Biochemist: A histidine sits in a loop at the target site, beside a largely nonpolar helical patch. The protein is the IIB component of a bacterial mannose/fructose/sorbose family PTS system.

The target sequence is: MITLVRVDNRLIHGQVVEAWLPFLKVSRVVVADDEAASSPLIRAAMALAVQSAIEVQILPLSQVDFAALSKDGVRTLVLLRDVASVPFAHAHGLAMDELNLGNVHFGTGRRQVSPSVFLAEAELTTLQQLADQGVRVAARAVPAEKPVDLPDLRERWAKAG

The starting minibinder, 63 residues long, is: QEDEELYEEFQKAAEYLYKNFKEAIDDDDDDADERRRERLRDSFRENFRRLRRIYEEFRREQQ

The two are predicted to dock like this:
């Protein structure tokens, strides 16, 4: 059972470990990211950040069986590094009633739309396409934060220009 | 050659742990619980020791 799909440029870090993991009561964290998966020591460092009772998988995007994760009944947080990776996971069977934008850092062409989220126009287009397919998109860095939904994110993006 | 690449990878992994620790500490407001900060420091020290042991095992197996 997928409890959350989250975009986070930092993947596993303090907001995830200390806030999201306890809140979601997950038994498994899956990081689907080519860069993180390519380094055994980076994988070890990420796994060490998580309590030993929680299973951690760190795999290249194309090697994650998203459909199987969605069906096996294990409470799972799925982490993706960027918005651009989400359509692949969605198309390959990741159960995604909602998409959490947690941390998307400053970058070329991005404008700030929440304290922790910067988006480029191409990313807004991708998010709108997901929303048109029934995915509820919202920015929310930690569980205590009020979510900012996609219409509000788009308005903020337009005003930040 | 392989030893240098493995050590550089260890340095990147250690930096990853440190950055996460620093951000957790820096995200505390002024009234943050000192026991929480102490737990974060202890967790970082323990995780760094474990990462170093994993690195040493990889290095030994490369030989």

Structural biologist: Every structure and outcome we discuss is computed, with no measured affinity behind it.

Biochemist: In the binder's first helix, A13 rests against target L41 and I42. Can A13Y out-bind the starting design?

Structural biologist: No, it is predicted to fall far short, and no reliable bound arrangement emerges. Alanine probably fits where the helices approach too closely for a tyrosine ring. The starting design remains the current lead.

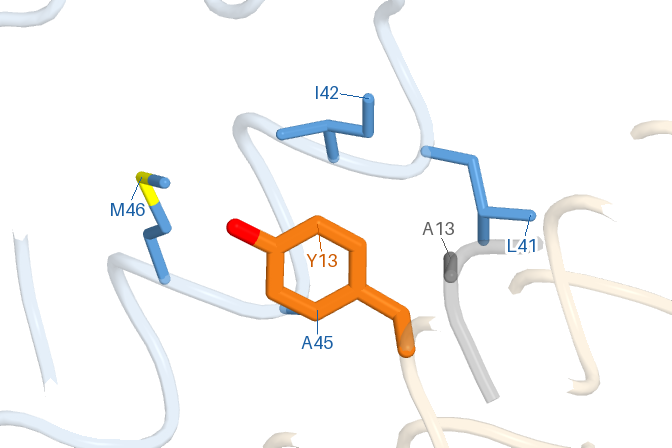
Binder mutation A13Y, with the old side chain gray, the new one orange, and target L41, I42, A45 and M46 blue. The close-ups each come from a single predicted structure, whose polar contacts are dashed; the description keeps to bonds found in a majority of the models.

Biochemist: Binder N20 hydrogen-bonds to target R10 and the I12 backbone, and touches that loop histidine, H13. Is N20V better, worse or equivalent?

Structural biologist: A better binder, by prediction, so N20V is carried forward. Valine exchanges those contacts for packing against target A49, while binder L17 also reaches A49 and binder A24 meets target E18. Nonpolar packing may be worth more here than hydrogen bonds that compete with water.

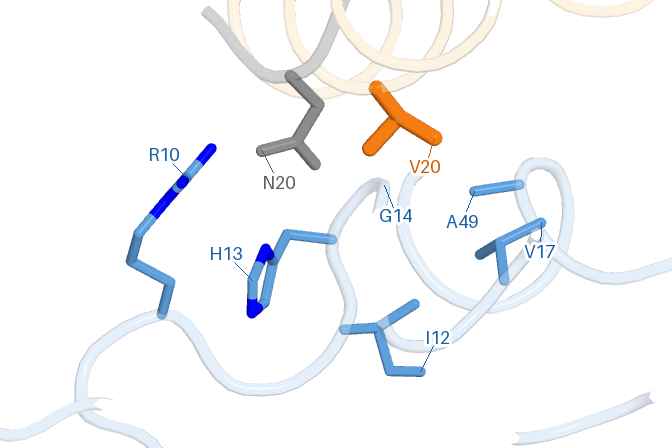
Binder mutation N20V among target R10, I12, H13, G14, V17 and A49.

Biochemist: Binder L17 lies against target A45, L48 and A49, while I54, in the binder's second helix, grazes target L41 and A44. Do L17V and I54F together make the association less stable?

Structural biologist: Yes, the modelled association is far less stable. Phenylalanine contacts target P40, L41 and A44, but valine keeps only A45, and binder F58 loses target L41. Lost leucine packing or crowding by the ring could be responsible.

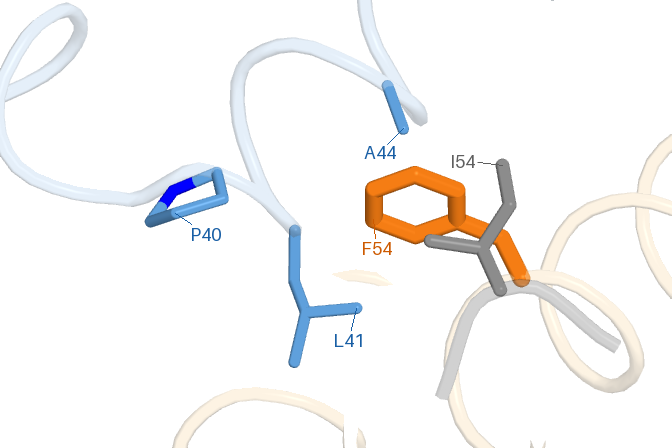
Binder mutation I54F beside target P40, L41 and A44.

Biochemist: D30, in the binder's loop, has no lasting contact with the target. My colleague thinks D30G binds more poorly than the current lead. Is that so?

Structural biologist: No, predicted binding is comparable. Glycine makes no lasting contact either, so the lost charge and added flexibility probably matter little here. The current lead keeps D30.

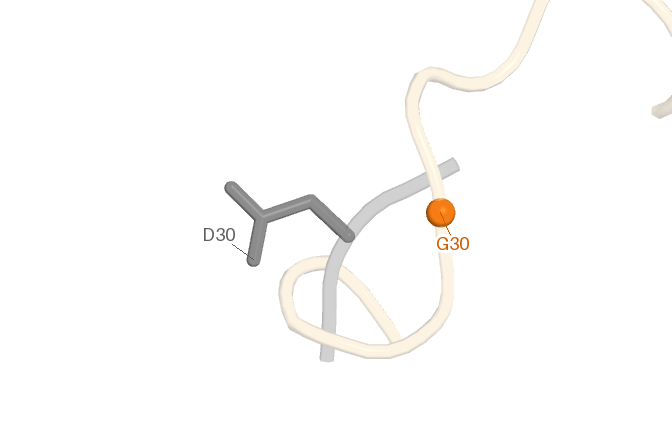
Binder mutation D30G, with no target residue near enough to be drawn.

Biochemist: On the binder's second helix, N47 touches target L48 and hydrogen-bonds to its backbone. Is N47Y an improvement or a regression?

Structural biologist: A large predicted regression. Tyrosine still touches L48, but the hydrogen bond disappears. Binder I54 gains target L41 while binder L17 loses target A45. I infer that the short amide anchors the helix in a way the long ring cannot.

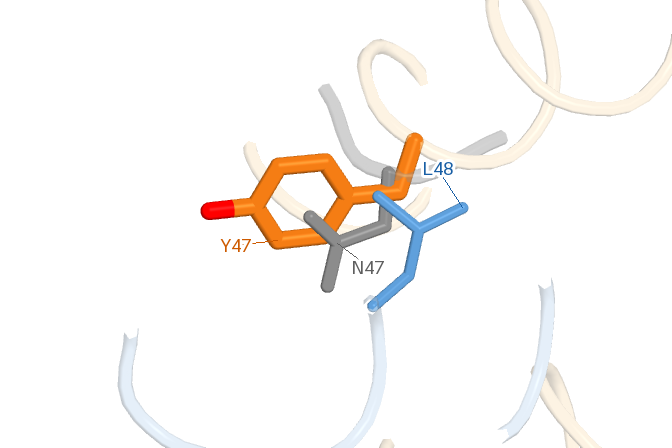
Binder mutation N47Y next to target L48.

Biochemist: Farther along that helix, binder F58 leans on target P40 and L41. Can F58L out-bind the current lead?

Structural biologist: Yes, it is predicted to, and F58L joins N20V. Leucine keeps only target L41, and binder I54 now settles against that residue too. The smaller side chain may let the second helix seat more snugly.

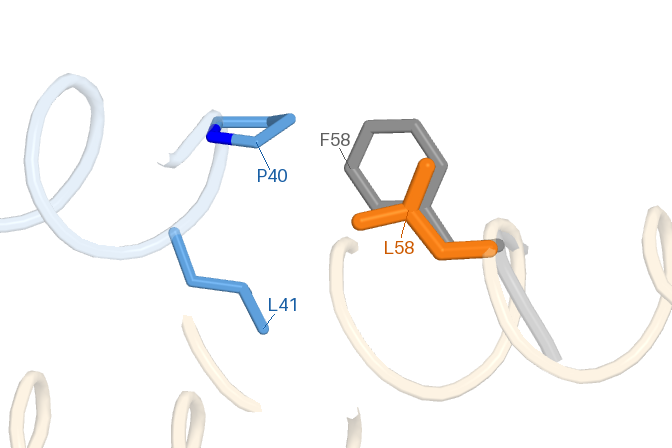
Binder mutation F58L beside target P40 and L41.

Biochemist: Early in the first helix, binder E9 hydrogen-bonds to target S39, and binder F10 brushes target L41. How do you rate E9A with F10L: better, worse or equivalent?

Structural biologist: Much worse in predicted binding. Alanine only skims target S39 and L41, leucine still just brushes L41, and binder L51 loses target A45. The missing hydrogen bond is a plausible cause, although F10 might also support the binder's own fold.

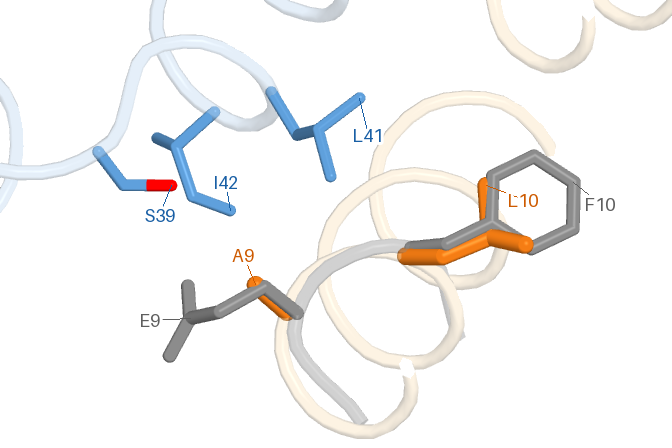
Binder mutations E9A and F10L near target S39, L41 and I42.

Biochemist: Binder R50, on the second helix, lies against target L48. Does R50K destabilize the association?

Structural biologist: No, computed stability is about the same, and R50 stays. Lysine keeps the L48 contact, although binder Y16 loses a hydrogen bond to the target R10 backbone. Arginine's particular head group seems unnecessary beside a leucine.

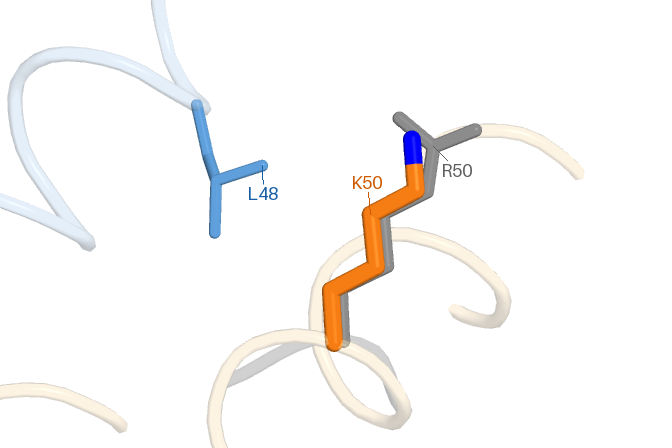
Binder mutation R50K alongside target L48.

Biochemist: Binder A24, in the first helix, touches target E18. My colleague expects A24S to weaken binding. Do you agree?

Structural biologist: No, the predictions put them level, so A24 stays. Serine keeps the contact and adds a hydrogen bond to E18, while binder Y16 loses its bond to the target R10 backbone. The new bond may only repay the cost of displacing water.

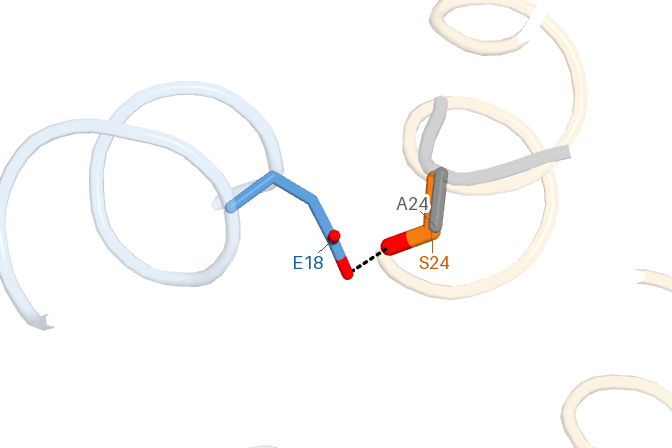
Binder mutation A24S beside target E18.

Biochemist: Binder A13 sits against target L41 and I42, and binder A24 against target E18. Is A13H with A24L a step forward or back?

Structural biologist: A long step back in predicted binding, with no dependable placement of the binder. Neither mutation is isolated, but the resemblance to A13Y suggests that position 13 has no room for a ring.

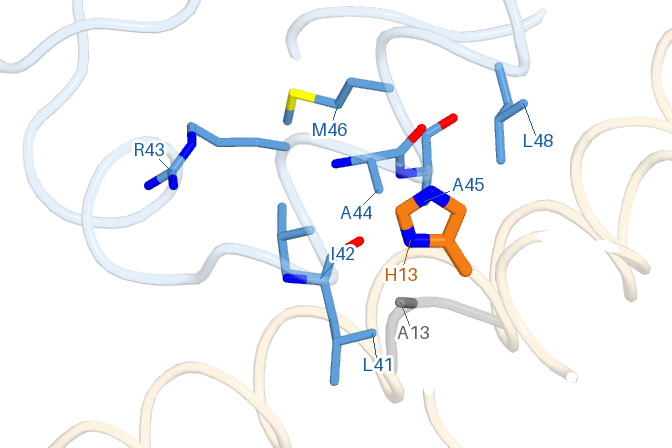
Binder mutation A13H, overlaid on the earlier design's pose, near target residues including L41, I42, A45 and M46.

Biochemist: Binder E23, in the first helix, forms a salt bridge with target R10, and both touches target G14 and hydrogen-bonds to its backbone. Can E23M beat the current lead?

Structural biologist: No, its predicted binding falls short. Methionine still touches G14 but makes neither polar interaction. This part of the target loop appears to favor a carboxylate that can pair with its arginine.

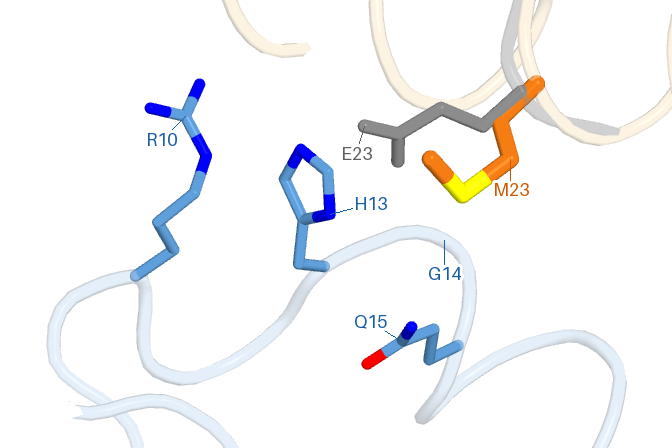
Binder mutation E23M facing target R10, H13, G14 and Q15.

Biochemist: In the second helix, binder L51 contacts target A45, and binder Y55 contacts target L41. Does L51K with Y55L give a better, worse or equivalent binder?

Structural biologist: A far worse one, as modelled. The complex is too uncertain to assign new contacts. Burying lysine's charge against a nonpolar patch could be costly, but losing the tyrosine ring may contribute too.

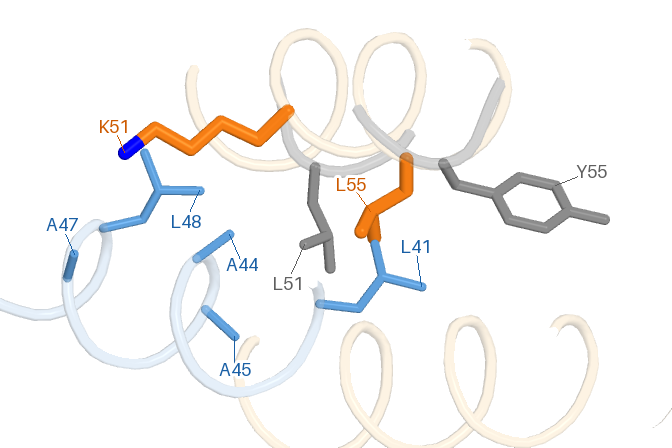
Binder mutations L51K and Y55L, overlaid on the earlier design's pose, with target L41, A44, A45, A47 and L48.

Biochemist: Near the start of the first helix, binder L6 meets target L41, while binder E23 holds target R10 and G14. Does L6V with E23Q make the complex less stable?

Structural biologist: Yes, it is predicted to be less stable. Valine hardly reaches L41. Glutamine keeps the G14 contacts and hydrogen-bonds to target H13, but the salt bridge goes, as does binder Y16's bond to the target R10 backbone. Together with E23M, this suggests the charge matters, though L6V may share the blame.

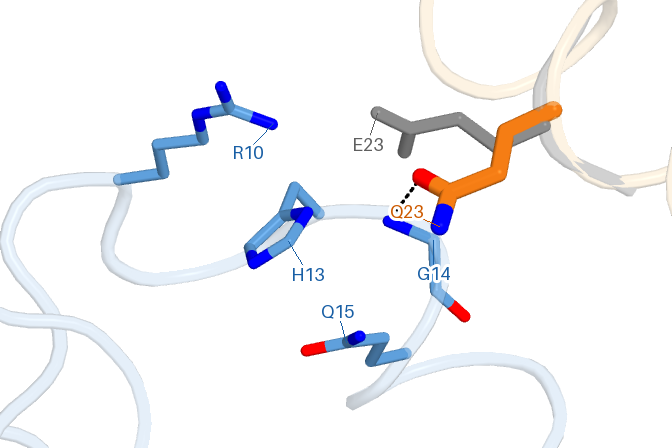
Binder mutation E23Q near target R10, H13, G14 and Q15.

Biochemist: Back to binder R50, against target L48. My colleague suspects R50A binds more poorly. What is your opinion?

Structural biologist: Expected binding is comparable, and the current lead is unchanged. Even alanine touches L48, while binder Y16 again loses its bond to the target R10 backbone. Neither length nor charge seems important at position 50.

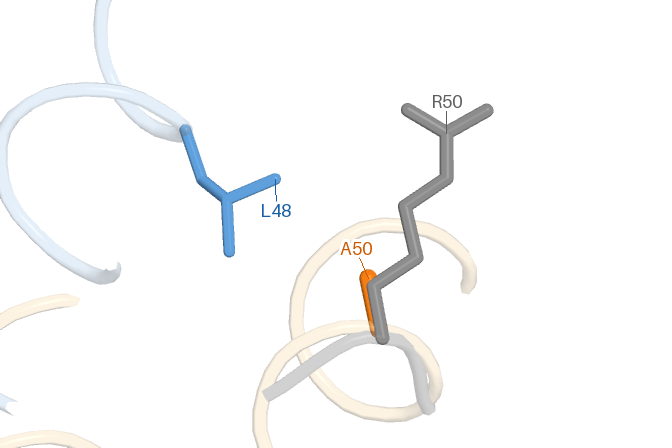
Binder mutation R50A next to target L48.

Biochemist: Binder Y16, in the first helix, hydrogen-bonds to the backbones of target R10 and I12 and contacts I12 and M46. Binder E9 bonds to target S39. Is E9Y with Y16K an improvement or a regression?

Structural biologist: A large regression, by prediction. The new tyrosine touches S39 without a hydrogen bond. Lysine keeps the backbone bonds and lies against target A45 and M46. Binder F10 gains target L41, and binder L51 loses target A45. Losing the S39 bond could hurt, as could placing a positive charge near target R10.

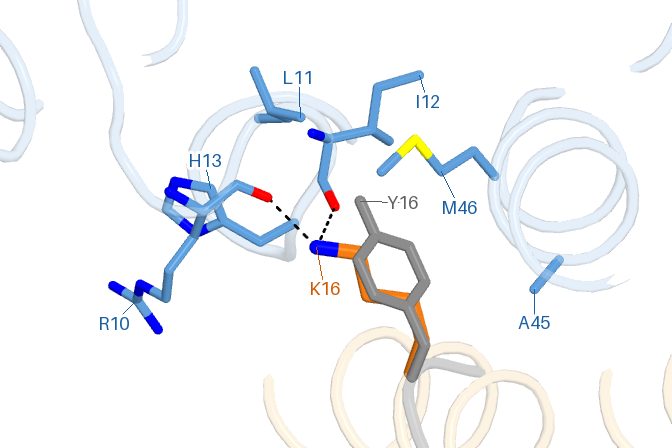
Binder mutation Y16K among target R10, L11, I12, H13, A45 and M46.

Biochemist: Binder V20 now nestles against target H13 and A49. Can V20I bind more tightly?

Structural biologist: No, the prediction is a tie, so V20 stays. Isoleucine touches the same residues, suggesting that there is room for its extra carbon but little to gain from it.

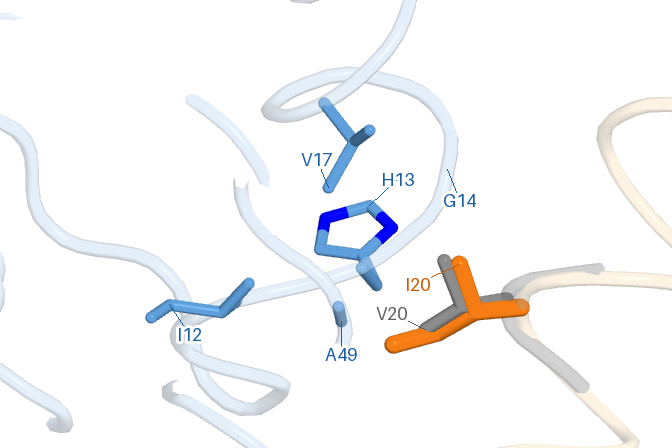
Binder mutation V20I amid target I12, H13, G14, V17 and A49.

Biochemist: Binder L17 spans target A45, L48 and A49. Evaluate L17F: better, worse or equivalent?

Structural biologist: Far worse in computed binding. Phenylalanine keeps those partners, while binder F10 gains target L41 and binder L51 gains target A44, so the contacts don't explain the drop. The rigid ring might strain the fit.

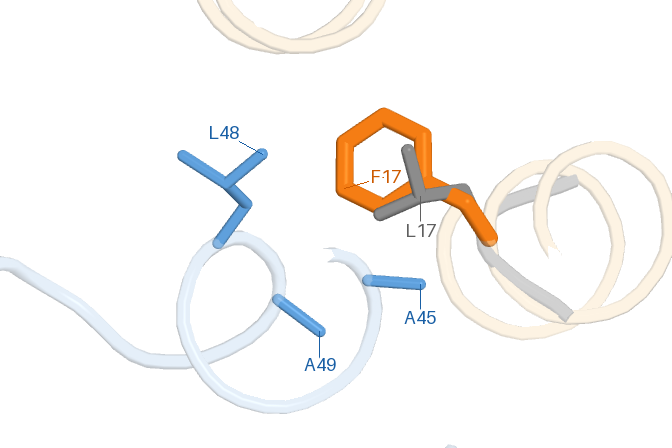
Binder mutation L17F against target A45, L48 and A49.

Biochemist: Take that same binder leucine, on target A45, L48 and A49, with binder Y16, which bonds to the target loop's backbone and touches I12 and M46. Do Y16F and L17N loosen the association?

Structural biologist: No, predicted stability is about the same, and neither is adopted. Phenylalanine lacks the hydrogen bonds but contacts target I12, A45 and M46, while asparagine has no persistent partner. Binder F10 gains target L41, and binder L51 gains target A44 and L48. Binder L6, A13 and V20 lose target L41, I42 and H13, respectively. Repacking may offset the losses, so leucine at 17 is apparently dispensable in this setting.

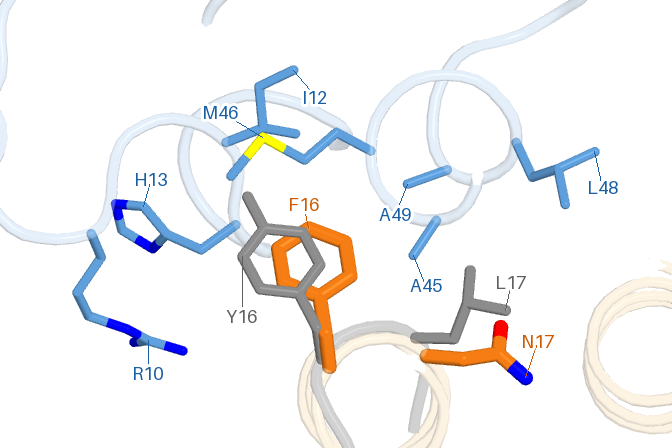
Binder mutations Y16F and L17N with target R10, I12, H13, A45, M46, L48 and A49.

Biochemist: Binder D27, late in the first helix, has no consistent target contact, while binder Y16 holds the target R10 and I12 backbones and touches I12 and M46. My colleague thinks Y16L with D27M binds more poorly. Is that true?

Structural biologist: No, it is predicted to bind more strongly, and both mutations enter the current lead. Leucine gives up the backbone bonds and rests on target A45 and M46, while methionine reaches target E18. Leucine may suit that nonpolar patch, and methionine may extend the interface along glutamate's carbon chain, but their contributions cannot be separated.

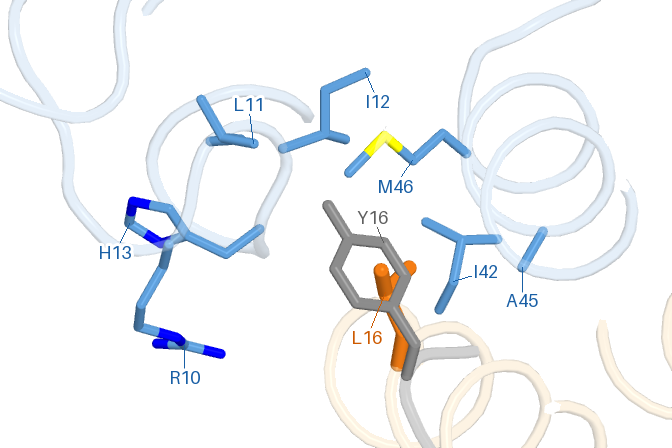
Binder mutation Y16L near target residues including R10, I12, H13, A45 and M46.

Biochemist: Which candidate is best overall?

Structural biologist: The one carrying Y16L, N20V, D27M and F58L. It is predicted to bind far better than the start, with a confidently modelled interface.

Its sequence is: QEDEELYEEFQKAAELLYKVFKEAIDMDDDDADERRRERLRDSFRENFRRLRRIYEELRREQQ

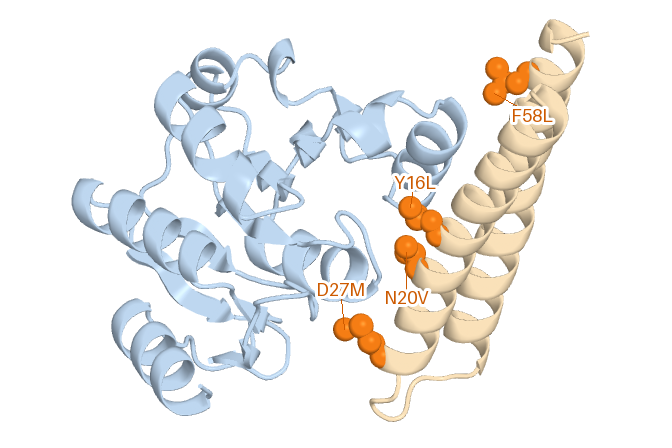
The whole final complex, with the target pale blue, the binder pale orange, and side chains that differ from the start as orange spheres.

Biochemist: So what does this target want from a binder?

Structural biologist: The predictions favor closely fitted, mostly aliphatic packing. Binder L6, I54, Y55 and L58 gather around target L41, and a small alanine at binder position 13 fits against target L41 and I42. Binder L16, L17 and L51 cover the target patch around A45. Valine or isoleucine suits position 20, beside target H13 and A49.

They also favor keeping polar anchors around that core: binder E9 to target S39, binder E23 to target R10 and G14, and binder N47 to the target L48 backbone. In the best candidate, target E18 meets binder A24 and M27 and forms a salt bridge with binder R36.

Binder positions 30 and 50 look tolerant, and hydrogen bonds from position 16 seem optional. The predictions argue against rings at 13, 17 and 47 and against removing the charge at 23. Less certainly, since those mutations come in pairs, they discourage replacing E9, putting a charge at 51 or adding a ring at 54.